# Shaping a nanobody against a YokE-like PH domain protein

Our target was a YokE-like PH domain-containing protein from Flavobacteriaceae.

Target sequence: MTIQEFLDKQTRECRILFQTLNKLILDYDKLVTVEVGSIMSVKEAFVYKQDDVFKYGLTATKNYFSYHSMVMYAFPEVLDTFKRQSKGIVFQKGCFNFNTLESINISSFRLFLEASSQRDFSPVIKHYKQKKK

Starting nanobody, numbered sequentially along the chain: QVQLVESGGGSVQAGGSLRLSCAASGVISDIFRMGWFRQAPGKQREFVAAILLVNGSPYYADSVKGRFTITRDNAKNTMYLQMDSLKPEDTAVYYCNALELGDGPGGYDYWGQGTQVTVSS

Co-folded model of the target and the binder:
Amino acid sequence: MTIQEFLDKQTRECRILFQTLNKLILDYDKLVTVEVGSIMSVKEAFVYKQDDVFKYGLTATKNYFSYHSMVMYAFPEVLDTFKRQSKGIVFQKGCFNFNTLESINISSFRLFLEASSQRDFSPVIKHYKQKKK
Amino acid sequence: QVQLVESGGGSVQAGGSLRLSCAASGVISDIFRMGWFRQAPGKQREFVAAILLVNGSPYYADSVKGRFTITRDNAKNTMYLQMDSLKPEDTAVYYCNALELGDGPGGYDYWGQGTQVTVSS
Repeated sequence: MTIQEFLDKQTRECRILFQTLNKLILDYDKLVTVEVGSIMSVKEAFVYKQDDVFKYGLTATKNYFSYHSMVMYAFPEVLDTFKRQSKGIVFQKGCFNFNTLESINISSFRLFLEASSQRDFSPVIKHYKQKKK
Repeated sequence: QVQLVESGGGSVQAGGSLRLSCAASGVISDIFRMGWFRQAPGKQREFVAAILLVNGSPYYADSVKGRFTITRDNAKNTMYLQMDSLKPEDTAVYYCNALELGDGPGGYDYWGQGTQVTVSS
């Protein structure tokens, strides 16, 4: 499934949300590619990979949207500022959930995306490449 | 499949030092990161420090940088947290953690039972 095919299936609100967050992610991280793929039980999601290794994800369920990050899971210190500046967001160990785009403090999220993209991801990539051998 | 046992907690006056240990046993070949989290009464568990197994690189929460040092003895599969210049705000239960990375957007965490650190004024 292509990105456009996915977007064409969504409600207007979901489409705008995915397009907005996708643009933000790609503006700050030039090393990832995006495709439609599976994240856990969600079969159709935006999957971001660096060197073929999962890095970020965007999912939608009936009840909420989620931003997923291997960076925040592996290197939790990148969350320190964003977590302090975020109200009404529920943080889990590798993601956060939200109901609407307005729930996200965009200024704080931009800084968080910048910090995430600047965090050296190569140890995670090396781990997965060594594990497959 | 990984078991973690903490030790070294206790009580100390502000400005003092403590050293925590975490012995790991079981299958550690898939572990990406070992680290410490802490939880103060009425607060959420928060990250303290970690060390990457692939290259030994340490990293810290902002609140402990310059005061805490994490190290690992690979031969003993034991991780240490040296805590210097302790403050009352460091009072918490400290949990050893090991992170096994999964196929998706997260991994599997292993936790110790925790060790109490109390810093009095």

Every structure and outcome here was computed, so each verdict came from a prediction rather than a measurement.

## CDR1 and the CDR3 loop

The first design combined R33→Y, L53→R and G104→E. Binder R33 had hydrogen-bonded to the backbone of target Y73 and A74, while L53 had no steady contact and G104 only grazed target M70. Here's my read on the trio: probably a large loss in predicted affinity. The nanobody could no longer be placed with confidence, and the start remained the incumbent, our best so far. Losing arginine's hydrogen bonds may have mattered, though nothing isolated that.

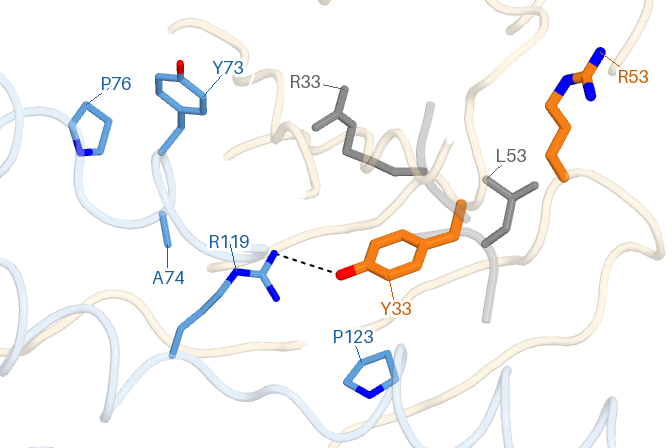
R33→Y and L53→R near target Y73, A74 and P123, with old side chains gray, new ones orange and target residues blue. Only one of the repeated predictions is pictured each time, with dashes for its possible hydrogen bonds; the text counts only contacts that most of the models share.

Next came I31→W and G102→K. Binder I31 had brushed target H127, and G102 had bonded through its backbone to target Y128. The pair was likely a wash for predicted binding and was dropped. Both contacts persisted, and neither larger side chain appeared to find a new partner.

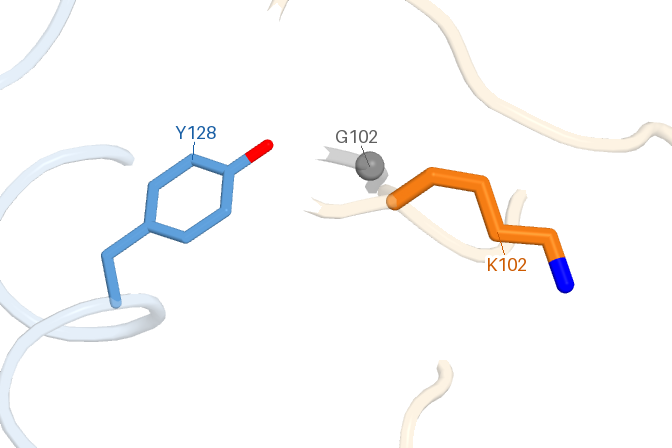
G102→K beside target Y128.

I31→V and Y108→L changed binder residues that had skimmed target H127 and Y73, respectively. Their computed consequence for complex formation was no real difference, so the incumbent stayed. The replacements made equally faint contact, suggesting that both positions were peripheral.

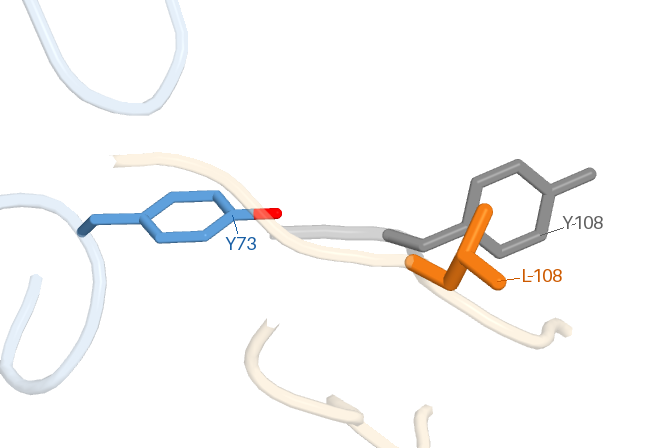
Y108→L beside target Y73.

G102→L revisited the glycine whose backbone bonded to target Y128. When binding was modelled, the result was a gain over the incumbent, and leucine was carried forward. It made the same hydrogen bond, so the contacts left the gain unexplained. Merely replacing a flexible glycine seemed insufficient, since lysine, alongside I31→W, had brought no benefit.

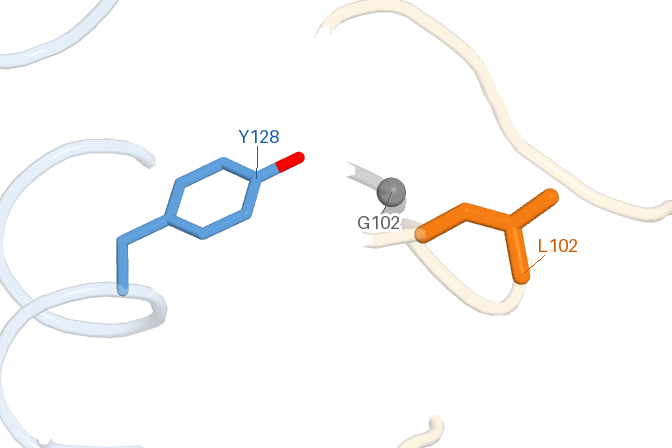
G102→L beside target Y128.

## CDR2 and the tip of CDR3

V54→I enlarged a CDR2 residue that had rested against target P123 and K126. The predicted binding call was essentially unchanged, and valine stayed. Isoleucine lay against target K126 and Q130, apparently trading one contact for another.

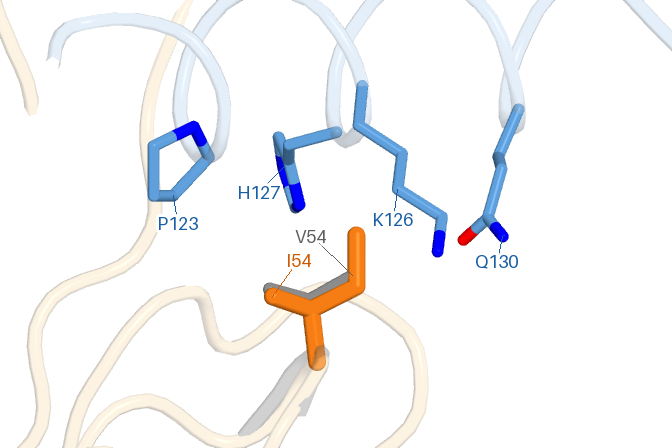
V54→I among target P123, K126, H127 and Q130.

Then came S57→K, at a CDR2 position without steady contact, and G104→E, at a glycine now grazing target Y128. My read on this pair: probably a loss in predicted affinity, so neither was kept. Neither new side chain gained a partner, although binder F37 picked up target P76. The contacts offered no explanation, but G104→E had now appeared in two losing designs, so perhaps the loop needed glycine there.

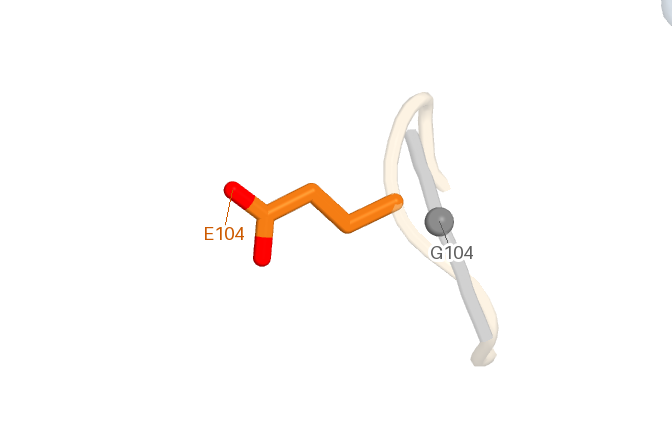
G104→E, with no target residue near enough to be drawn.

L99→A and P105→K both altered CDR3, where L99 had leaned on target Y73 and P105 on target I39 and F54. In the prediction this was likely a wash, and the incumbent held. Both replacements preserved that packing, and lysine added a hydrogen bond to the backbone of target S38. Other changes may have cancelled out: binder D109 bonded to target Y73, binder D62 made a backbone bond to target D80 that brought like charges close, and binder V54 lost target P123.

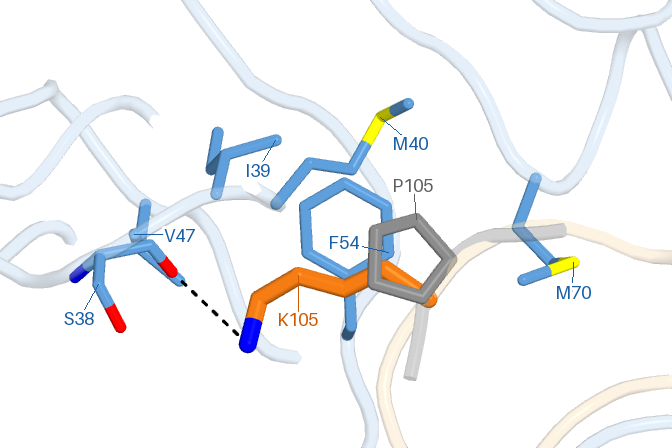
P105→K near target S38, I39 and F54.

L99→F and P105→R replaced the same residues, again facing target Y73, I39 and F54. The computed consequence for complex formation was a loss, and both were discarded. Phenylalanine still met target Y73, while arginine bonded to the backbone of target S38 and kept F54 but not I39. That missing hydrophobic contact, or extra bulk at binder position 99, could have been responsible.

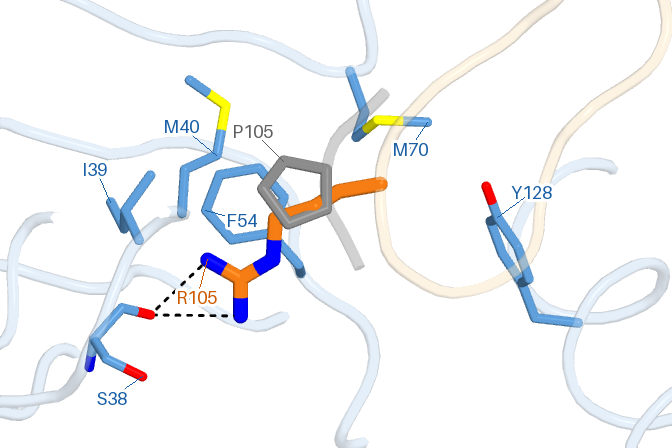
P105→R near target S38, I39 and F54.

## Around target Y73, F75 and H127

The next design paired Y59→R with L101→G. In CDR2, Y59 had bonded to the backbone of target A74 and lain against F75 and E77. In CDR3, L101 had nestled against target Y73, H127 and Y128, its backbone bonding to K131. Modelled binding showed a large loss relative to the incumbent, which stayed. No reliable pose emerged, plausibly because two well-connected side chains went at once.

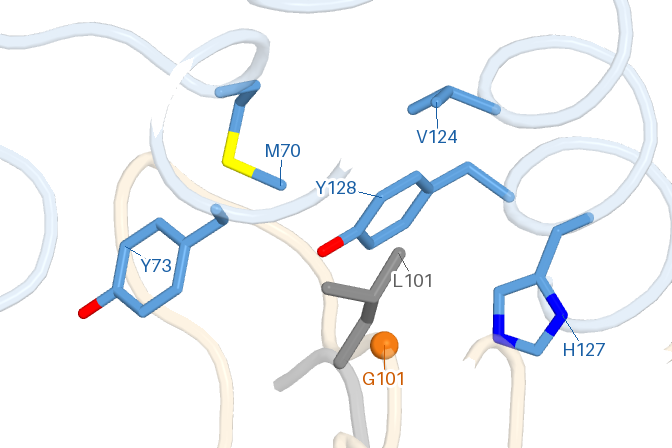
L101→G near target Y73, H127 and Y128.

M34→V changed a CDR1 residue without steady contact, while Y59→W replaced that same tyrosine beside target A74, F75 and E77. The predicted binding call was improved, making this the incumbent. Tryptophan gave up the backbone bond but packed against target F75 and R119 and hydrogen-bonded to E77, and binder F37 gained target P76. A broad ring with a hydrogen-bond donor plausibly suited this aromatic and acidic patch, though V34, still without a partner, might have helped indirectly.

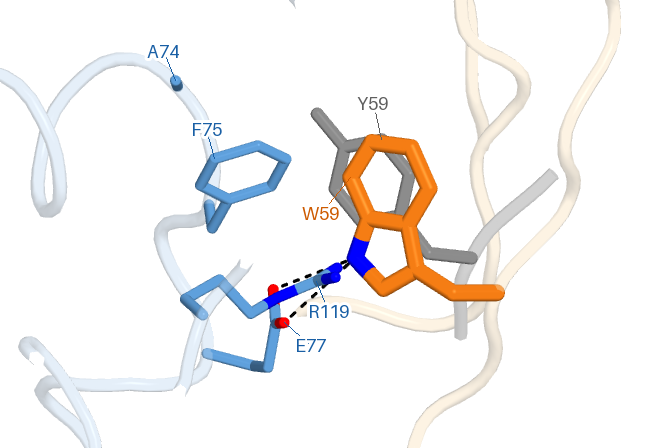
Y59→W among target A74, F75, E77 and R119.

F32→V, L102→F and G107→D came together. F32, in CDR1, had sat against target A74, P123, V124 and H127. Binder L102 had its backbone bond to target Y128, and G107 had brushed target Y73 and K93. My read here: probably a large loss in predicted affinity, and none was retained. The complex had no dependable arrangement. I suspected that valine could not fill the ring's space, but either companion mutation could have contributed.

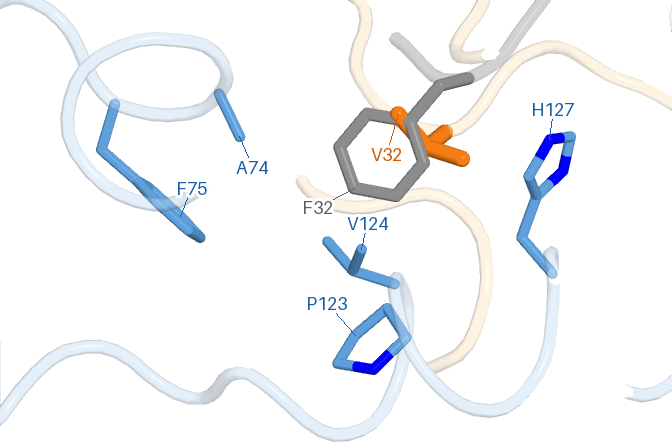
F32→V among target A74, P123, V124 and H127.

L52→I reshaped a CDR2 residue touching target P123, and G107→A added a methyl where glycine had skimmed target Y73 and K93. This was likely an improvement in predicted binding, and both went forward. Isoleucine reached target F75 as well as P123, while alanine settled against target Y73. Either small hydrophobic adjustment could have tightened the fit.

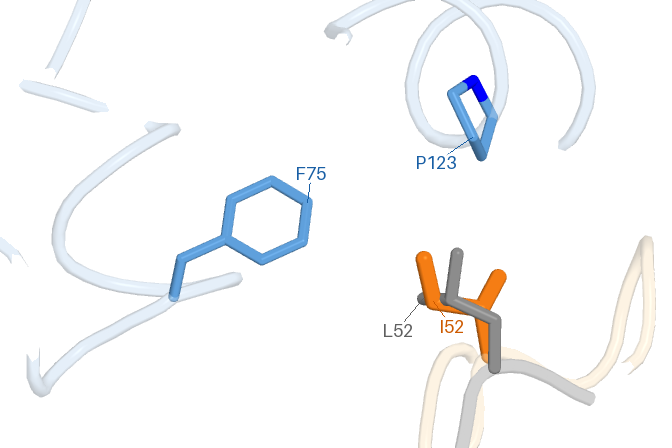
L52→I beside target F75 and P123.

## The CDR3 contacts and their surroundings

I28→T in CDR1 and S57→L in CDR2 changed residues lacking steady contacts, while P105→M replaced a proline then resting on target F54. The computed consequence for complex formation was a gain, and all three were adopted. Methionine spanned target I39 and F54, binder F32 gained target F75, and T28 and L57 remained unengaged. A flexible, nonpolar chain may have suited that hydrophobic patch, although methionine was never tested alone.

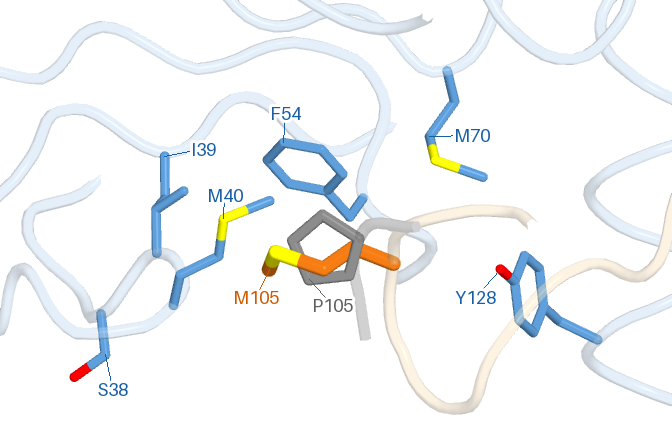
P105→M near target I39, M40 and F54.

L101→H and G106→L followed. Binder L101 had pressed against target H127 and Y128, while G106 had lightly touched target M70, Y73 and Y128. When binding was modelled, the result fell far below the incumbent, and both were dropped. Without a trustworthy pose, I could only guess that histidine was too polar or that leucine crowded the loop.

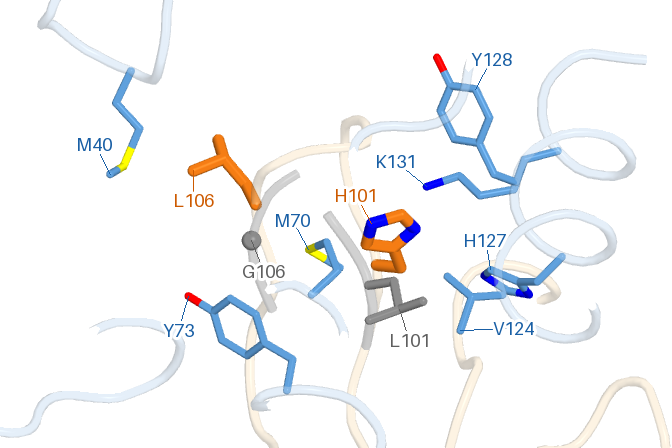
L101→H and G106→L near target M70, Y73, H127 and Y128.

Next were R33→N and D109→E. Binder R33 had bonded to the backbone of target Y73 and A74 and leaned on P76, while D109 had formed a salt bridge with target K93. The predicted binding call was weakened, so the incumbent stood. Glutamate kept the bridge and added packing against target K93, whereas asparagine scarcely reached target A74. That pointed to arginine's lost reach as the likelier cause.

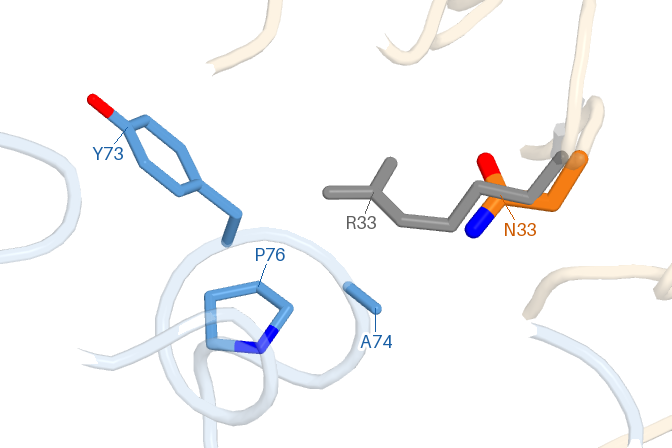
R33→N near target Y73, A74 and P76.

N55→M altered a CDR2 residue grazing target P123, and L101→Y replaced the leucine lying against target H127 and Y128. This was likely a major setback for predicted binding, and neither was kept. No convincing placement emerged. Tyrosine may have been too bulky, though every change to binder L101 had come with a second mutation.

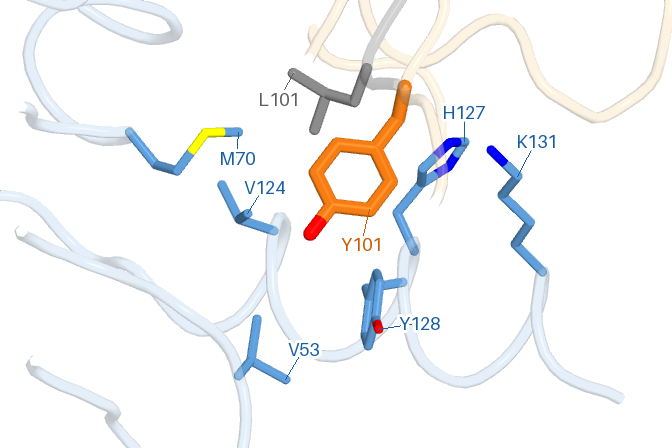
L101→Y near target V124, H127 and Y128.

## The whole interface

The best design carried I28→T, M34→V, L52→I, S57→L, Y59→W, G102→L, P105→M and G107→A. It was predicted to bind far better than the start, with a confidently modelled interface.

Final sequence: QVQLVESGGGSVQAGGSLRLSCAASGVTSDIFRVGWFRQAPGKQREFVAAIILVNGLPWYADSVKGRFTITRDNAKNTMYLQMDSLKPEDTAVYYCNALELLDGMGAYDYWGQGTQVTVSS

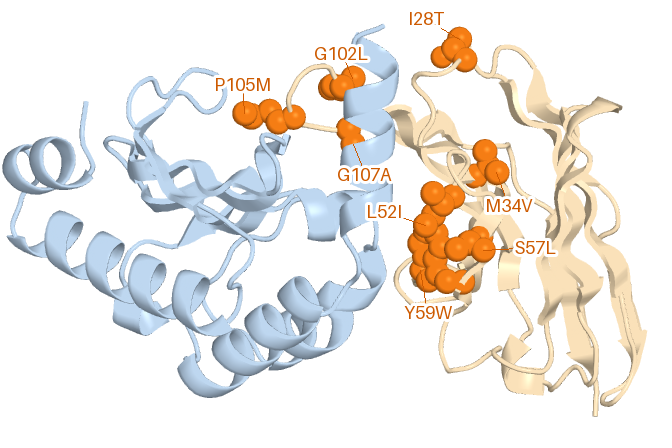
The final complex, with the target pale blue, the binder pale orange and side chains that differ from the start as orange spheres.

So what did this target want? The predictions favored aromatic binder residues at two places: F32 against target A74, F75, P123, V124 and H127, and W59 against target F75, with a hydrogen bond to E77. Around them, they favored nonpolar side chains of fitting size: I52 and V54 on target P123, L101 on target H127 and Y128, M105 on target I39 and F54, and A107 on target Y73. Framework F37 and F47 covered target P76 and E77. Leucine at binder position 102 was the only gain traced to a single mutation.

Among polar contacts, the predictions favored a long arginine at binder position 33, reaching the backbone of target Y73 and A74, and retained an acid at 109 opposite target K93.

They disfavored designs that replaced binder R33 or L101, shrank F32, put acids at G104 or G107, or enlarged G106, although each of those warnings came from combined mutations. Extra hydrogen bonds did not guarantee a gain: lysine and arginine at binder position 105 both reached target S38, yet neither design improved predicted binding.